The target was the non-heme iron oxygenase ferredoxin subunit from Polaromonas.

Target sequence: MNNDWIKAAEVSEVESDGTFGVELGGQEICLYKLDDGIYATDGKCTHGDAYLAQGFIVEGSLIECPLHEGTFDIKTGAPTGAPCSVALKCHKVKVTDGVIYIHLDR

Starting antibody Fv, numbered sequentially along each chain: VH: QVQLVQSGAEVKKPGASVKVSCKASGYTSDHYYMHWVRQAPGQGLEWMGEISLNSGKTNYNEKFKSRVTMTRDTSTSTVYMELSSLRSEDTAVYYCARSKLHTEPDLWGQGTTVTVSS VL: DIQMTQSPSSLSASVGDRVTITCRASQGIARLLAWYQQKPGKAPKLLIYSASRLKTGVPSRFSGSGSGTDFTFTISSLQPEDIATYYCQQWLGKPWTFGQGTKLEIK

The two are predicted to dock like this:
Amino acid sequence: MNNDWIKAAEVSEVESDGTFGVELGGQEICLYKLDDGIYATDGKCTHGDAYLAQGFIVEGSLIECPLHEGTFDIKTGAPTGAPCSVALKCHKVKVTDGVIYIHLDR
Amino acid sequence: QVQLVQSGAEVKKPGASVKVSCKASGYTSDHYYMHWVRQAPGQGLEWMGEISLNSGKTNYNEKFKSRVTMTRDTSTSTVYMELSSLRSEDTAVYYCARSKLHTEPDLWGQGTTVTVSS
Amino acid sequence: DIQMTQSPSSLSASVGDRVTITCRASQGIARLLAWYQQKPGKAPKLLIYSASRLKTGVPSRFSGSGSGTDFTFTISSLQPEDIATYYCQQWLGKPWTFGQGTKLEIK
Repeated sequence: MNNDWIKAAEVSEVESDGTFGVELGGQEICLYKLDDGIYATDGKCTHGDAYLAQGFIVEGSLIECPLHEGTFDIKTGAPTGAPCSVALKCHKVKVTDGVIYIHLDR
Repeated sequence: QVQLVQSGAEVKKPGASVKVSCKASGYTSDHYYMHWVRQAPGQGLEWMGEISLNSGKTNYNEKFKSRVTMTRDTSTSTVYMELSSLRSEDTAVYYCARSKLHTEPDLWGQGTTVTVSS
Repeated sequence: DIQMTQSPSSLSASVGDRVTITCRASQGIARLLAWYQQKPGKAPKLLIYSASRLKTGVPSRFSGSGSGTDFTFTISSLQPEDIATYYCQQWLGKPWTFGQGTKLEIK
């Protein structure tokens, strides 16, 4: 098992109830700062050619795709609103000393 | 706390090149994009292109693609924009601006005046 | 390229007035629109992003609304320090494009 954790951002760089788009190793990732922690998914919407960093967090835990207003559960990646039907890939997150690290899901 | 500091004003003749620098202070540059935007005297704002600070990958406005080159030096947290074959209509203030991936610029440099005159 | 049409091109108002500036995109841009304030000799300053979200530290008299193609920027009670040129900018597609600007003056 690969133990590499990649520094993505500092916690202070992500606004509360906000998104933060980052590119790690050529892969686009979206970070989310929710009331109960930091989460990460792939950065592109699975429905269409849209970037989740451009969307809004709604209902405290859903990410709304900016172009078609479909939604996903940020914590699980599950699609929660049409037209979205294919889950997002979620990535493991840890926070150490105010720094966000991601283990990219294989 | 974080600032973008640009190089000083330049006066150039038509046909010359100019290279403008933009240095980030108090910040690591791995996951941001740097954009260049220019503003001719009395005119609006025009996006010229961007460079990924992580990968160095560029995306240029087609209007400038044949004359613009953007590079970065990660060891000094500095981005460069070079514009060649200058014309009088290239007289403008050139701004660098920082953004996160796929979102609007949130921090701007002070601007660099480039004057192109015969 | 996405064209941004801003109106009016200039505006005079009194301190305390409600000021409204509009921006229209040539195609749908969802909420991917920013509003900037630029004072003479200074860089643009971001006020509003994602059409309606106020940047941290920006006074609450500034607001924005809209989605799709039609967007509105409002100053609820004009202050003397609000003299500037205001620009909208779309960030859906590259090249990023700006409105032509609205020059705001105090009577």

Every structure and binding effect described here was predicted by computation, not measured.

## Variant 1: VH H31Q

The substitution VH H31Q, in CDR-H1, came out ahead of the starting design in the prediction. Histidine had rested against target Phe20 and Val22. Glutamine kept those contacts and added a hydrogen bond to the backbone of target Glu23, while neighbouring VH Tyr32 gained contact with Phe20. The benefit probably came from anchoring a polar group to this target strand without giving up its hydrophobic surface. This variant became the parent.

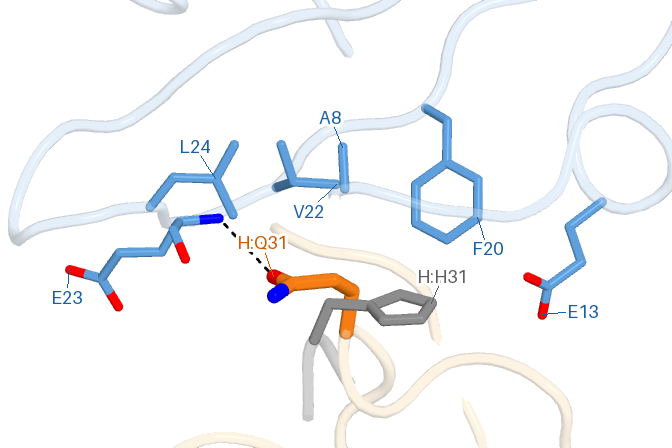
VH H31Q is shown with the old side chain in gray, the new one in orange and target residues, including Phe20, Val22 and Glu23, in blue. Only one of the repeated predictions is pictured each time, with dashes for its possible hydrogen bonds; a bond that most other predictions lack is treated as absent in the text.

## Variant 2: VH N54I

With VH N54I, in CDR-H2, the design was about level with the parent by the score. Asparagine had formed a hydrogen bond to the backbone of target Glu23, whereas isoleucine, whose side chain cannot make one, only grazed that residue. The bond therefore appeared dispensable, and the parent was kept.

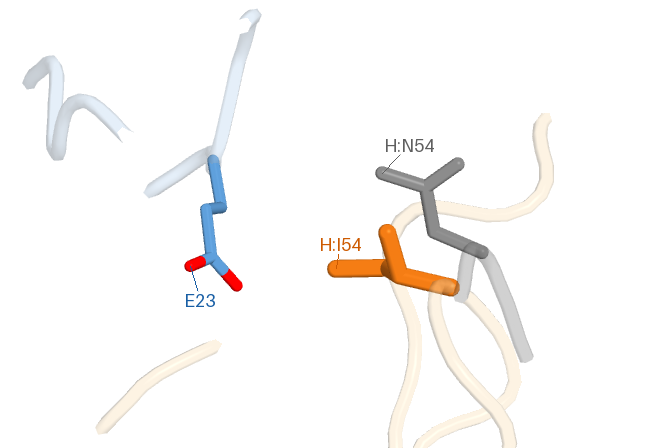
VH N54I is shown beside target Glu23.

## Variant 3: VH Y33N and VL R53V

Pairing VH Y33N with VL R53V made no appreciable difference in the prediction. VH Tyr33 had been in marginal contact with target Glu23, and asparagine found no lasting partner. In CDR-L2, valine lay against target Phe56 as arginine had, suggesting that this contact did not need a positive charge. VH Leu101 also lost its contact with target Glu28. Neither substitution was carried forward.

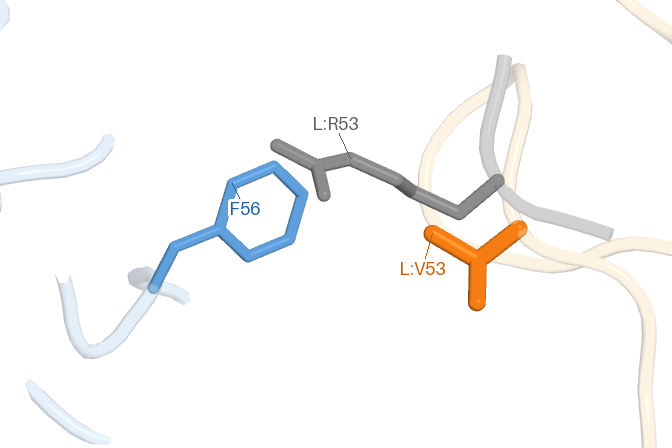
VL R53V is shown beside target Phe56.

## Variant 4: VH L101D and VL L92Y

The variant carrying VH L101D and VL L92Y was far inferior to the parent by the score. In CDR-H3, VH Leu101 had fitted against target Gly21, Val22 and Glu28. Aspartate gave up that fit and put a negative charge near Glu28. In CDR-L3, leucine and tyrosine alike only brushed target Leu67. Lost packing and charge repulsion at VH 101 offered the likelier explanation, although the substitutions were not separated. Both were dropped.

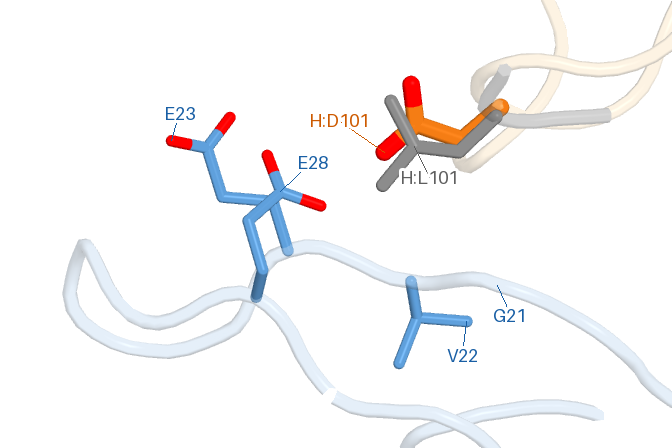
VH L101D is shown with target Gly21, Val22, Glu23 and Glu28.

## Variant 5: VH S29G and VL R53S

VH S29G together with VL R53S roughly tied with the parent in the prediction. VH Ser29 had skimmed target Ala8 and Glu13, and glycine retained only the faint contact with Glu13. Serine at VL 53 no longer reached target Phe56 consistently. Neither original side chain seemed essential, and the parent stayed as it was.

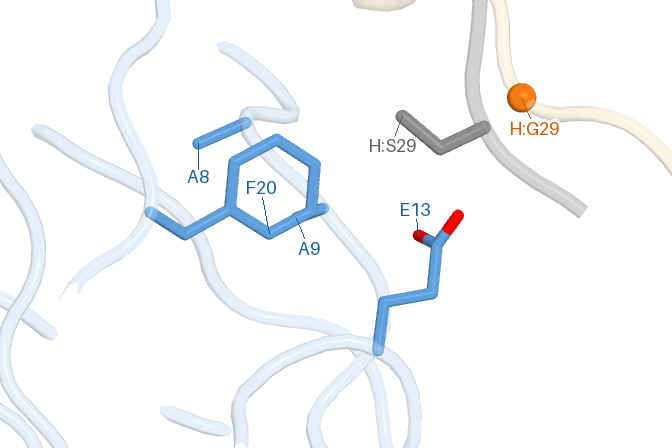
VH S29G is shown with target Ala8, Ala9, Glu13 and Phe20.

## Variant 6: VH S29G and VH T103I

Combining VH S29G with VH T103I gave a design superior to the parent by the score. Glycine again made only glancing contact with target Glu13. In CDR-H3, threonine had scarcely reached target Ala53, while the larger isoleucine settled against Gln54 in the same target helix. That added packing was a plausible source of the gain, since S29G had brought no evident benefit in its previous pairing, but T103I was not tested alone. Both substitutions entered the new parent.

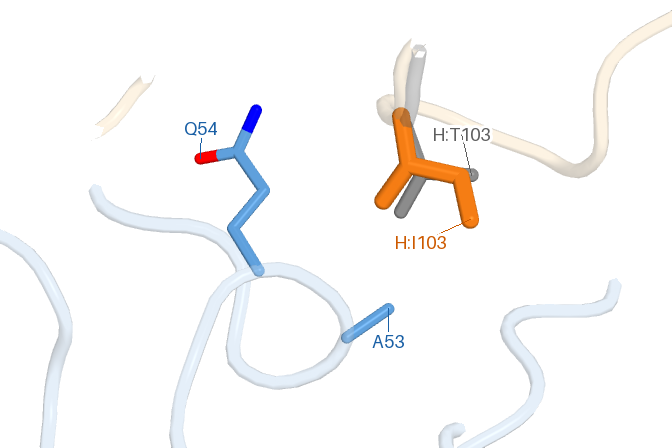
VH T103I is shown with target Ala53 and Gln54.

## Variant 7: VH Q31E and VH Y32I

The adjacent substitutions VH Q31E and VH Y32I came out far behind the parent in the prediction. Glutamate stayed against target Val22 but lost glutamine's contact with Phe20 and its bond to the Glu23 backbone, instead bringing its own negative charge close to that of Glu23. VH Tyr32 had hydrogen-bonded to target Glu13 and leaned on Glu13 and Phe20, and isoleucine preserved none of this.

CDR-H3 loosened too, with VH Leu101 losing target Glu28 and VH Ile103 losing target Gln54. Repulsion and lost packing could both have contributed, and the pair was discarded.

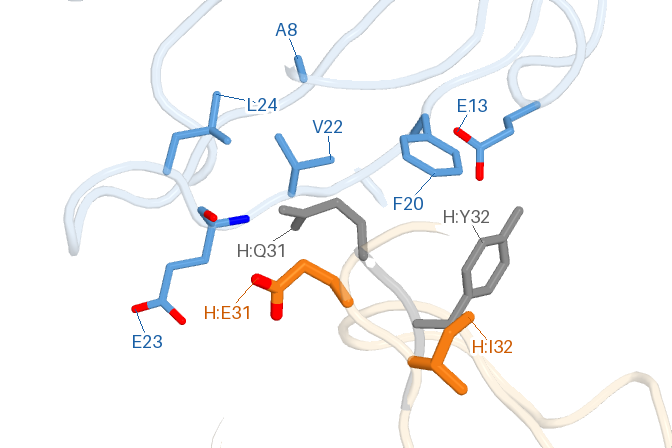
VH Q31E and VH Y32I are shown with target residues including Glu13, Phe20, Val22 and Glu23.

## Variant 8: VH Y27D and VL S50L

By the score, VH Y27D with VL S50L was inferior to the parent. VH Tyr27 had lain against target Glu10, whereas aspartate, shorter and of the same charge as that glutamate, held no stable contact. The small VL Ser50 had sat against target Phe56, but leucine only skirted Gln54, Gly55 and Phe56 despite its greater hydrophobic surface. Either loss could have accounted for the decline, and neither substitution was retained.

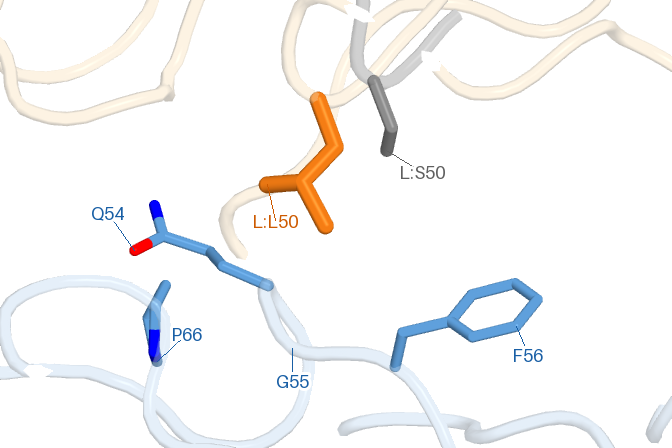
VL S50L is shown with target Gln54, Gly55, Phe56 and Pro66.

## Variant 9: VH L101Y

On its own, VH L101Y fell far behind the parent in the prediction. Tyrosine retained leucine's contacts with target Gly21, Val22 and Glu28 and also reached Glu23, so the contacts did not explain the result. One possibility was that the site suited leucine's size and shape better than a long, rigid ring with a polar tip. A preference for a medium aliphatic side chain would also fit the aspartate result in variant 4. Leucine remained in the parent.

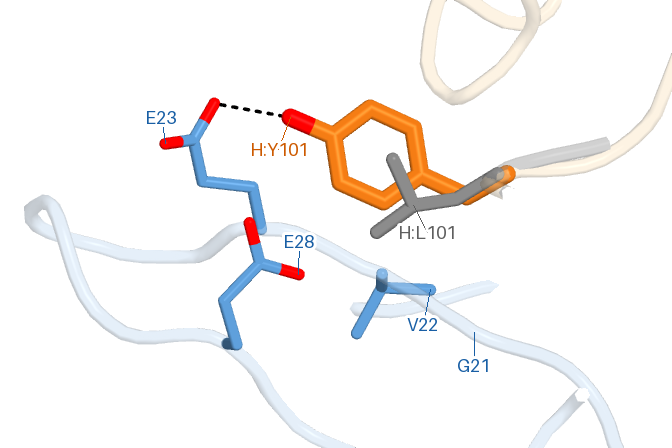
VH L101Y is shown with target Gly21, Val22, Glu23 and Glu28.

## Variant 10: VL S50D

The single substitution VL S50D proved inferior to the parent by the score. Aspartate lay against target Phe56 just as serine had, and VL Leu92 gained contact with target Leu67, so no lost contact accounted for the decline. The cost may have come from stripping water from a carboxylate beside an aromatic ring. Taken with variant 8, this suggested that a small, neutral residue suited VL 50, and serine was kept.

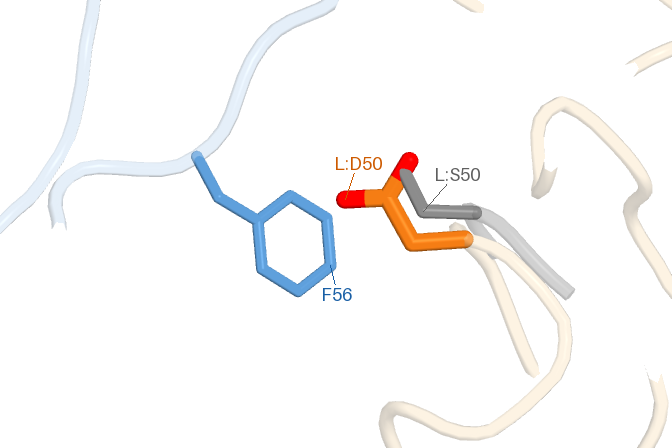
VL S50D is shown beside target Phe56.

## Variant 11: VH K100R and VL R31L

Together, VH K100R and VL R31L came out behind the parent in the prediction. Arginine at VH 100 preserved lysine's charge and its contact with target Phe20, but the hydrogen bond moved from the backbone of target Glu13 to that of Thr19. In CDR-L1, VL Arg31 had rested on target Phe56 and formed a salt bridge with Glu64. Leucine lost the bridge and hardly met the ring. The missing charge pair was a reasonable explanation, though the shifted bond could also have mattered. The parent was unchanged.

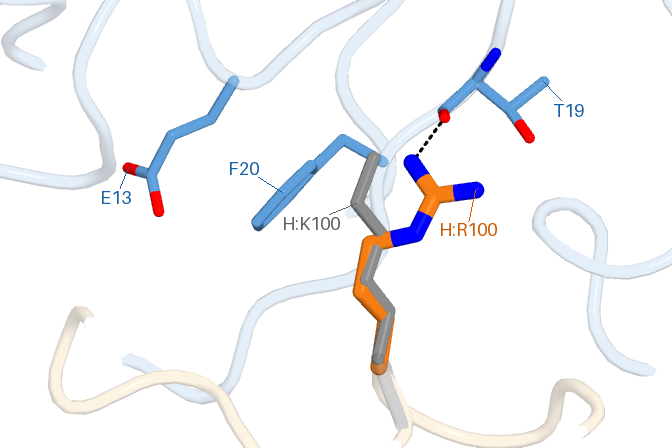
VH K100R is shown with target Glu13, Thr19 and Phe20.

## Variant 12: VH Q31F and VH I103T

VH Q31F, accompanied by the reversion VH I103T, was inferior to the parent by the score. Phenylalanine kept target Val22 and spread onto Lys7, Ala8 and Leu24, but gave up Phe20 and the hydrogen bond to the Glu23 backbone. Threonine surrendered the contact with target Gln54 and returned to the fringe of Ala53. The interactions acquired at these positions in variants 1 and 6 were thus undone, and the ring's new contacts apparently did not compensate. Both substitutions were set aside.

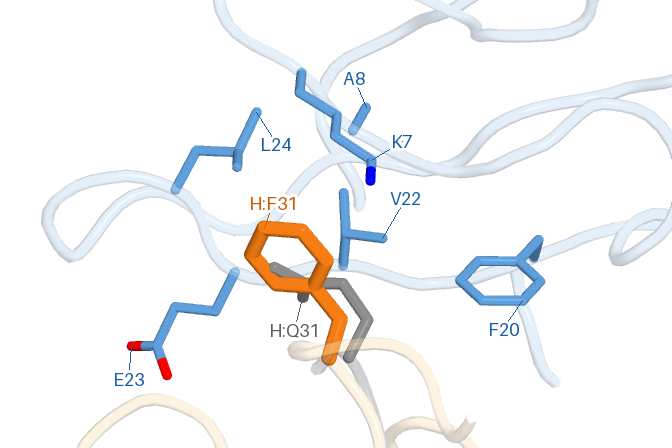
VH Q31F is shown with target Lys7, Ala8, Phe20, Val22, Glu23 and Leu24.

## Variant 13: VL R31D

VL R31D left the design far behind the parent in the prediction. Arginine's long side chain had both covered target Phe56 and paired with target Glu64. Aspartate made no salt bridge and only grazed Phe56. This variant isolated the position and, in agreement with variant 11, suggested that reach and positive charge mattered there. Reversing the charge on an acidic target may have cost more than simply removing it. Arginine was retained.

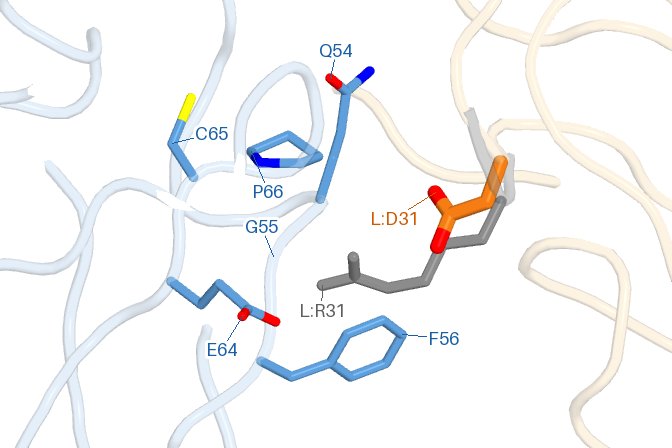
VL R31D is shown with target residues including Phe56 and Glu64.

## Variant 14: VH Y32F and VH H102K

A design with VH Y32F and VH H102K was far inferior to the parent by the score. Phenylalanine, lacking tyrosine's hydroxyl, lost the hydrogen bond to target Glu13 along with the packing against Glu13 and Phe20. Lysine at VH 102 kept histidine's contacts with target Tyr51 and Gln54, including the bond from its own backbone to Gln54. Despite its positive charge, however, it neither bonded to nor lay against target Glu28 as histidine had.

VL Trp91 gained a backbone hydrogen bond to target Gln54, evidently too little to offset the losses. The decline could not be assigned to either substitution alone, and neither was kept.

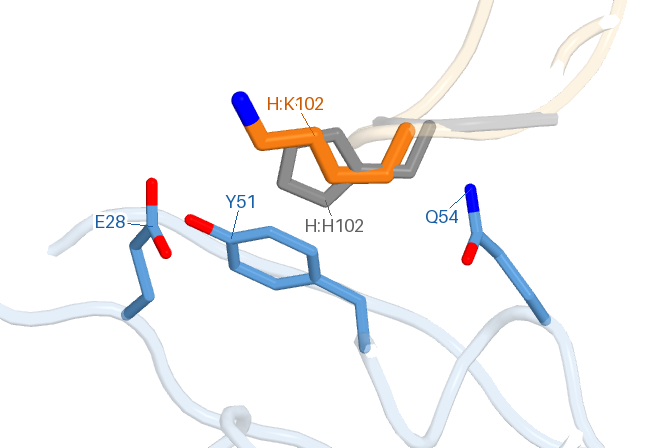
VH H102K is shown with target Glu28, Tyr51 and Gln54.

## Variant 15: VH Y32K and VL W91Q

The prediction put VH Y32K with VL W91Q about even with the parent. Lysine lost tyrosine's hydrogen bond and only brushed target Glu13 and Phe20. VH Lys100 also lost its bond to the Glu13 backbone, and VL Arg31 lost contact with target Phe56. In CDR-L3, glutamine made a backbone hydrogen bond to target Gln54, which tryptophan had scarcely reached.

That bond, or lysine's charge near an acidic surface, may have balanced the losses. VH Tyr32 was replaceable in this setting, which argued against blaming its loss alone for variants 7 and 14. The parent was kept.

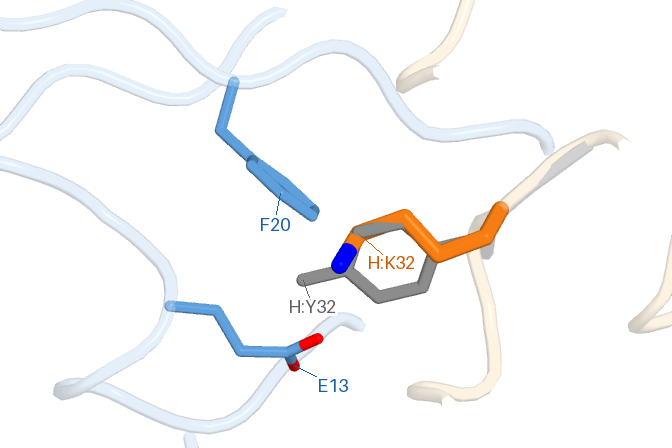
VH Y32K is shown with target Glu13 and Phe20.

## Variant 16: VH E104Y and VL W91Y

VH E104Y combined with VL W91Y came out ahead of the parent in the prediction. Neither glutamate nor tyrosine at VH 104 made a persistent target contact. VL Tyr91 replaced tryptophan's marginal contact with a backbone hydrogen bond to target Gln54, and VL Leu92 settled against target Leu67. The smaller ring may have let CDR-L3 sit more closely, while removing a negative charge from CDR-H3 may have suited the acidic target. Similar contacts had appeared separately in variants 10, 14 and 15 without a net gain, so the credit remained unresolved. Both substitutions were carried forward.

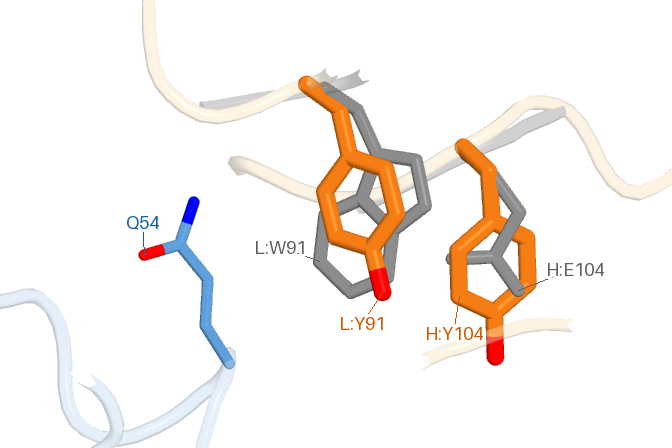
VL W91Y and VH E104Y are shown with target Gln54.

## The final design

Variant 16 was the best design overall, carrying VH S29G, H31Q, T103I and E104Y together with VL W91Y. It was far superior to the starting design by the score, and its interface was predicted with confidence.

Final sequence: VH: QVQLVQSGAEVKKPGASVKVSCKASGYTGDQYYMHWVRQAPGQGLEWMGEISLNSGKTNYNEKFKSRVTMTRDTSTSTVYMELSSLRSEDTAVYYCARSKLHIYPDLWGQGTTVTVSS VL: DIQMTQSPSSLSASVGDRVTITCRASQGIARLLAWYQQKPGKAPKLLIYSASRLKTGVPSRFSGSGSGTDFTFTISSLQPEDIATYYCQQYLGKPWTFGQGTKLEIK

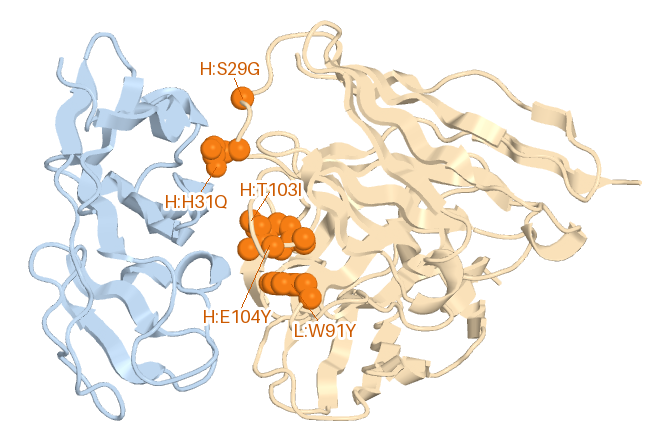
The whole final complex is shown with the target in pale blue, the binder in pale orange and the side chains that differ from the start as orange spheres.

## What the predictions favored

Along the target strand from Phe20 to Glu23, the predictions favored a neutral side chain at VH 31 that could both pack and hydrogen-bond, as glutamine did, and the medium aliphatic leucine at VH 101. Near target Phe56, they favored a small, uncharged residue at VL 50 and a long, positive one at VL 31. That arginine paired with target Glu64 in earlier parents but Glu69 in the final model, so its exact partner was less certain. Single substitutions supported each of these preferences.

Paired substitutions gave more tentative support to VH Tyr27 against target Glu10, VH Lys100 at the target Glu13 backbone, and VH His102 spanning target Glu28, Tyr51 and Gln54. The same caution applied to the hydrophobic VH Ile103 and to VL Tyr91 beside Gln54. VH 29, 33 and 54 and VL 53 tolerated the changes tried, while results at VH 32 were mixed.

The predictions argued against acidic residues facing the target's glutamates, especially at VH 31, VH 101 and VL 31, and against aspartate at VL 50. They also discouraged bulk for its own sake, since aromatic rings at VH 31 and VH 101 reached new target residues in designs that nonetheless fell behind.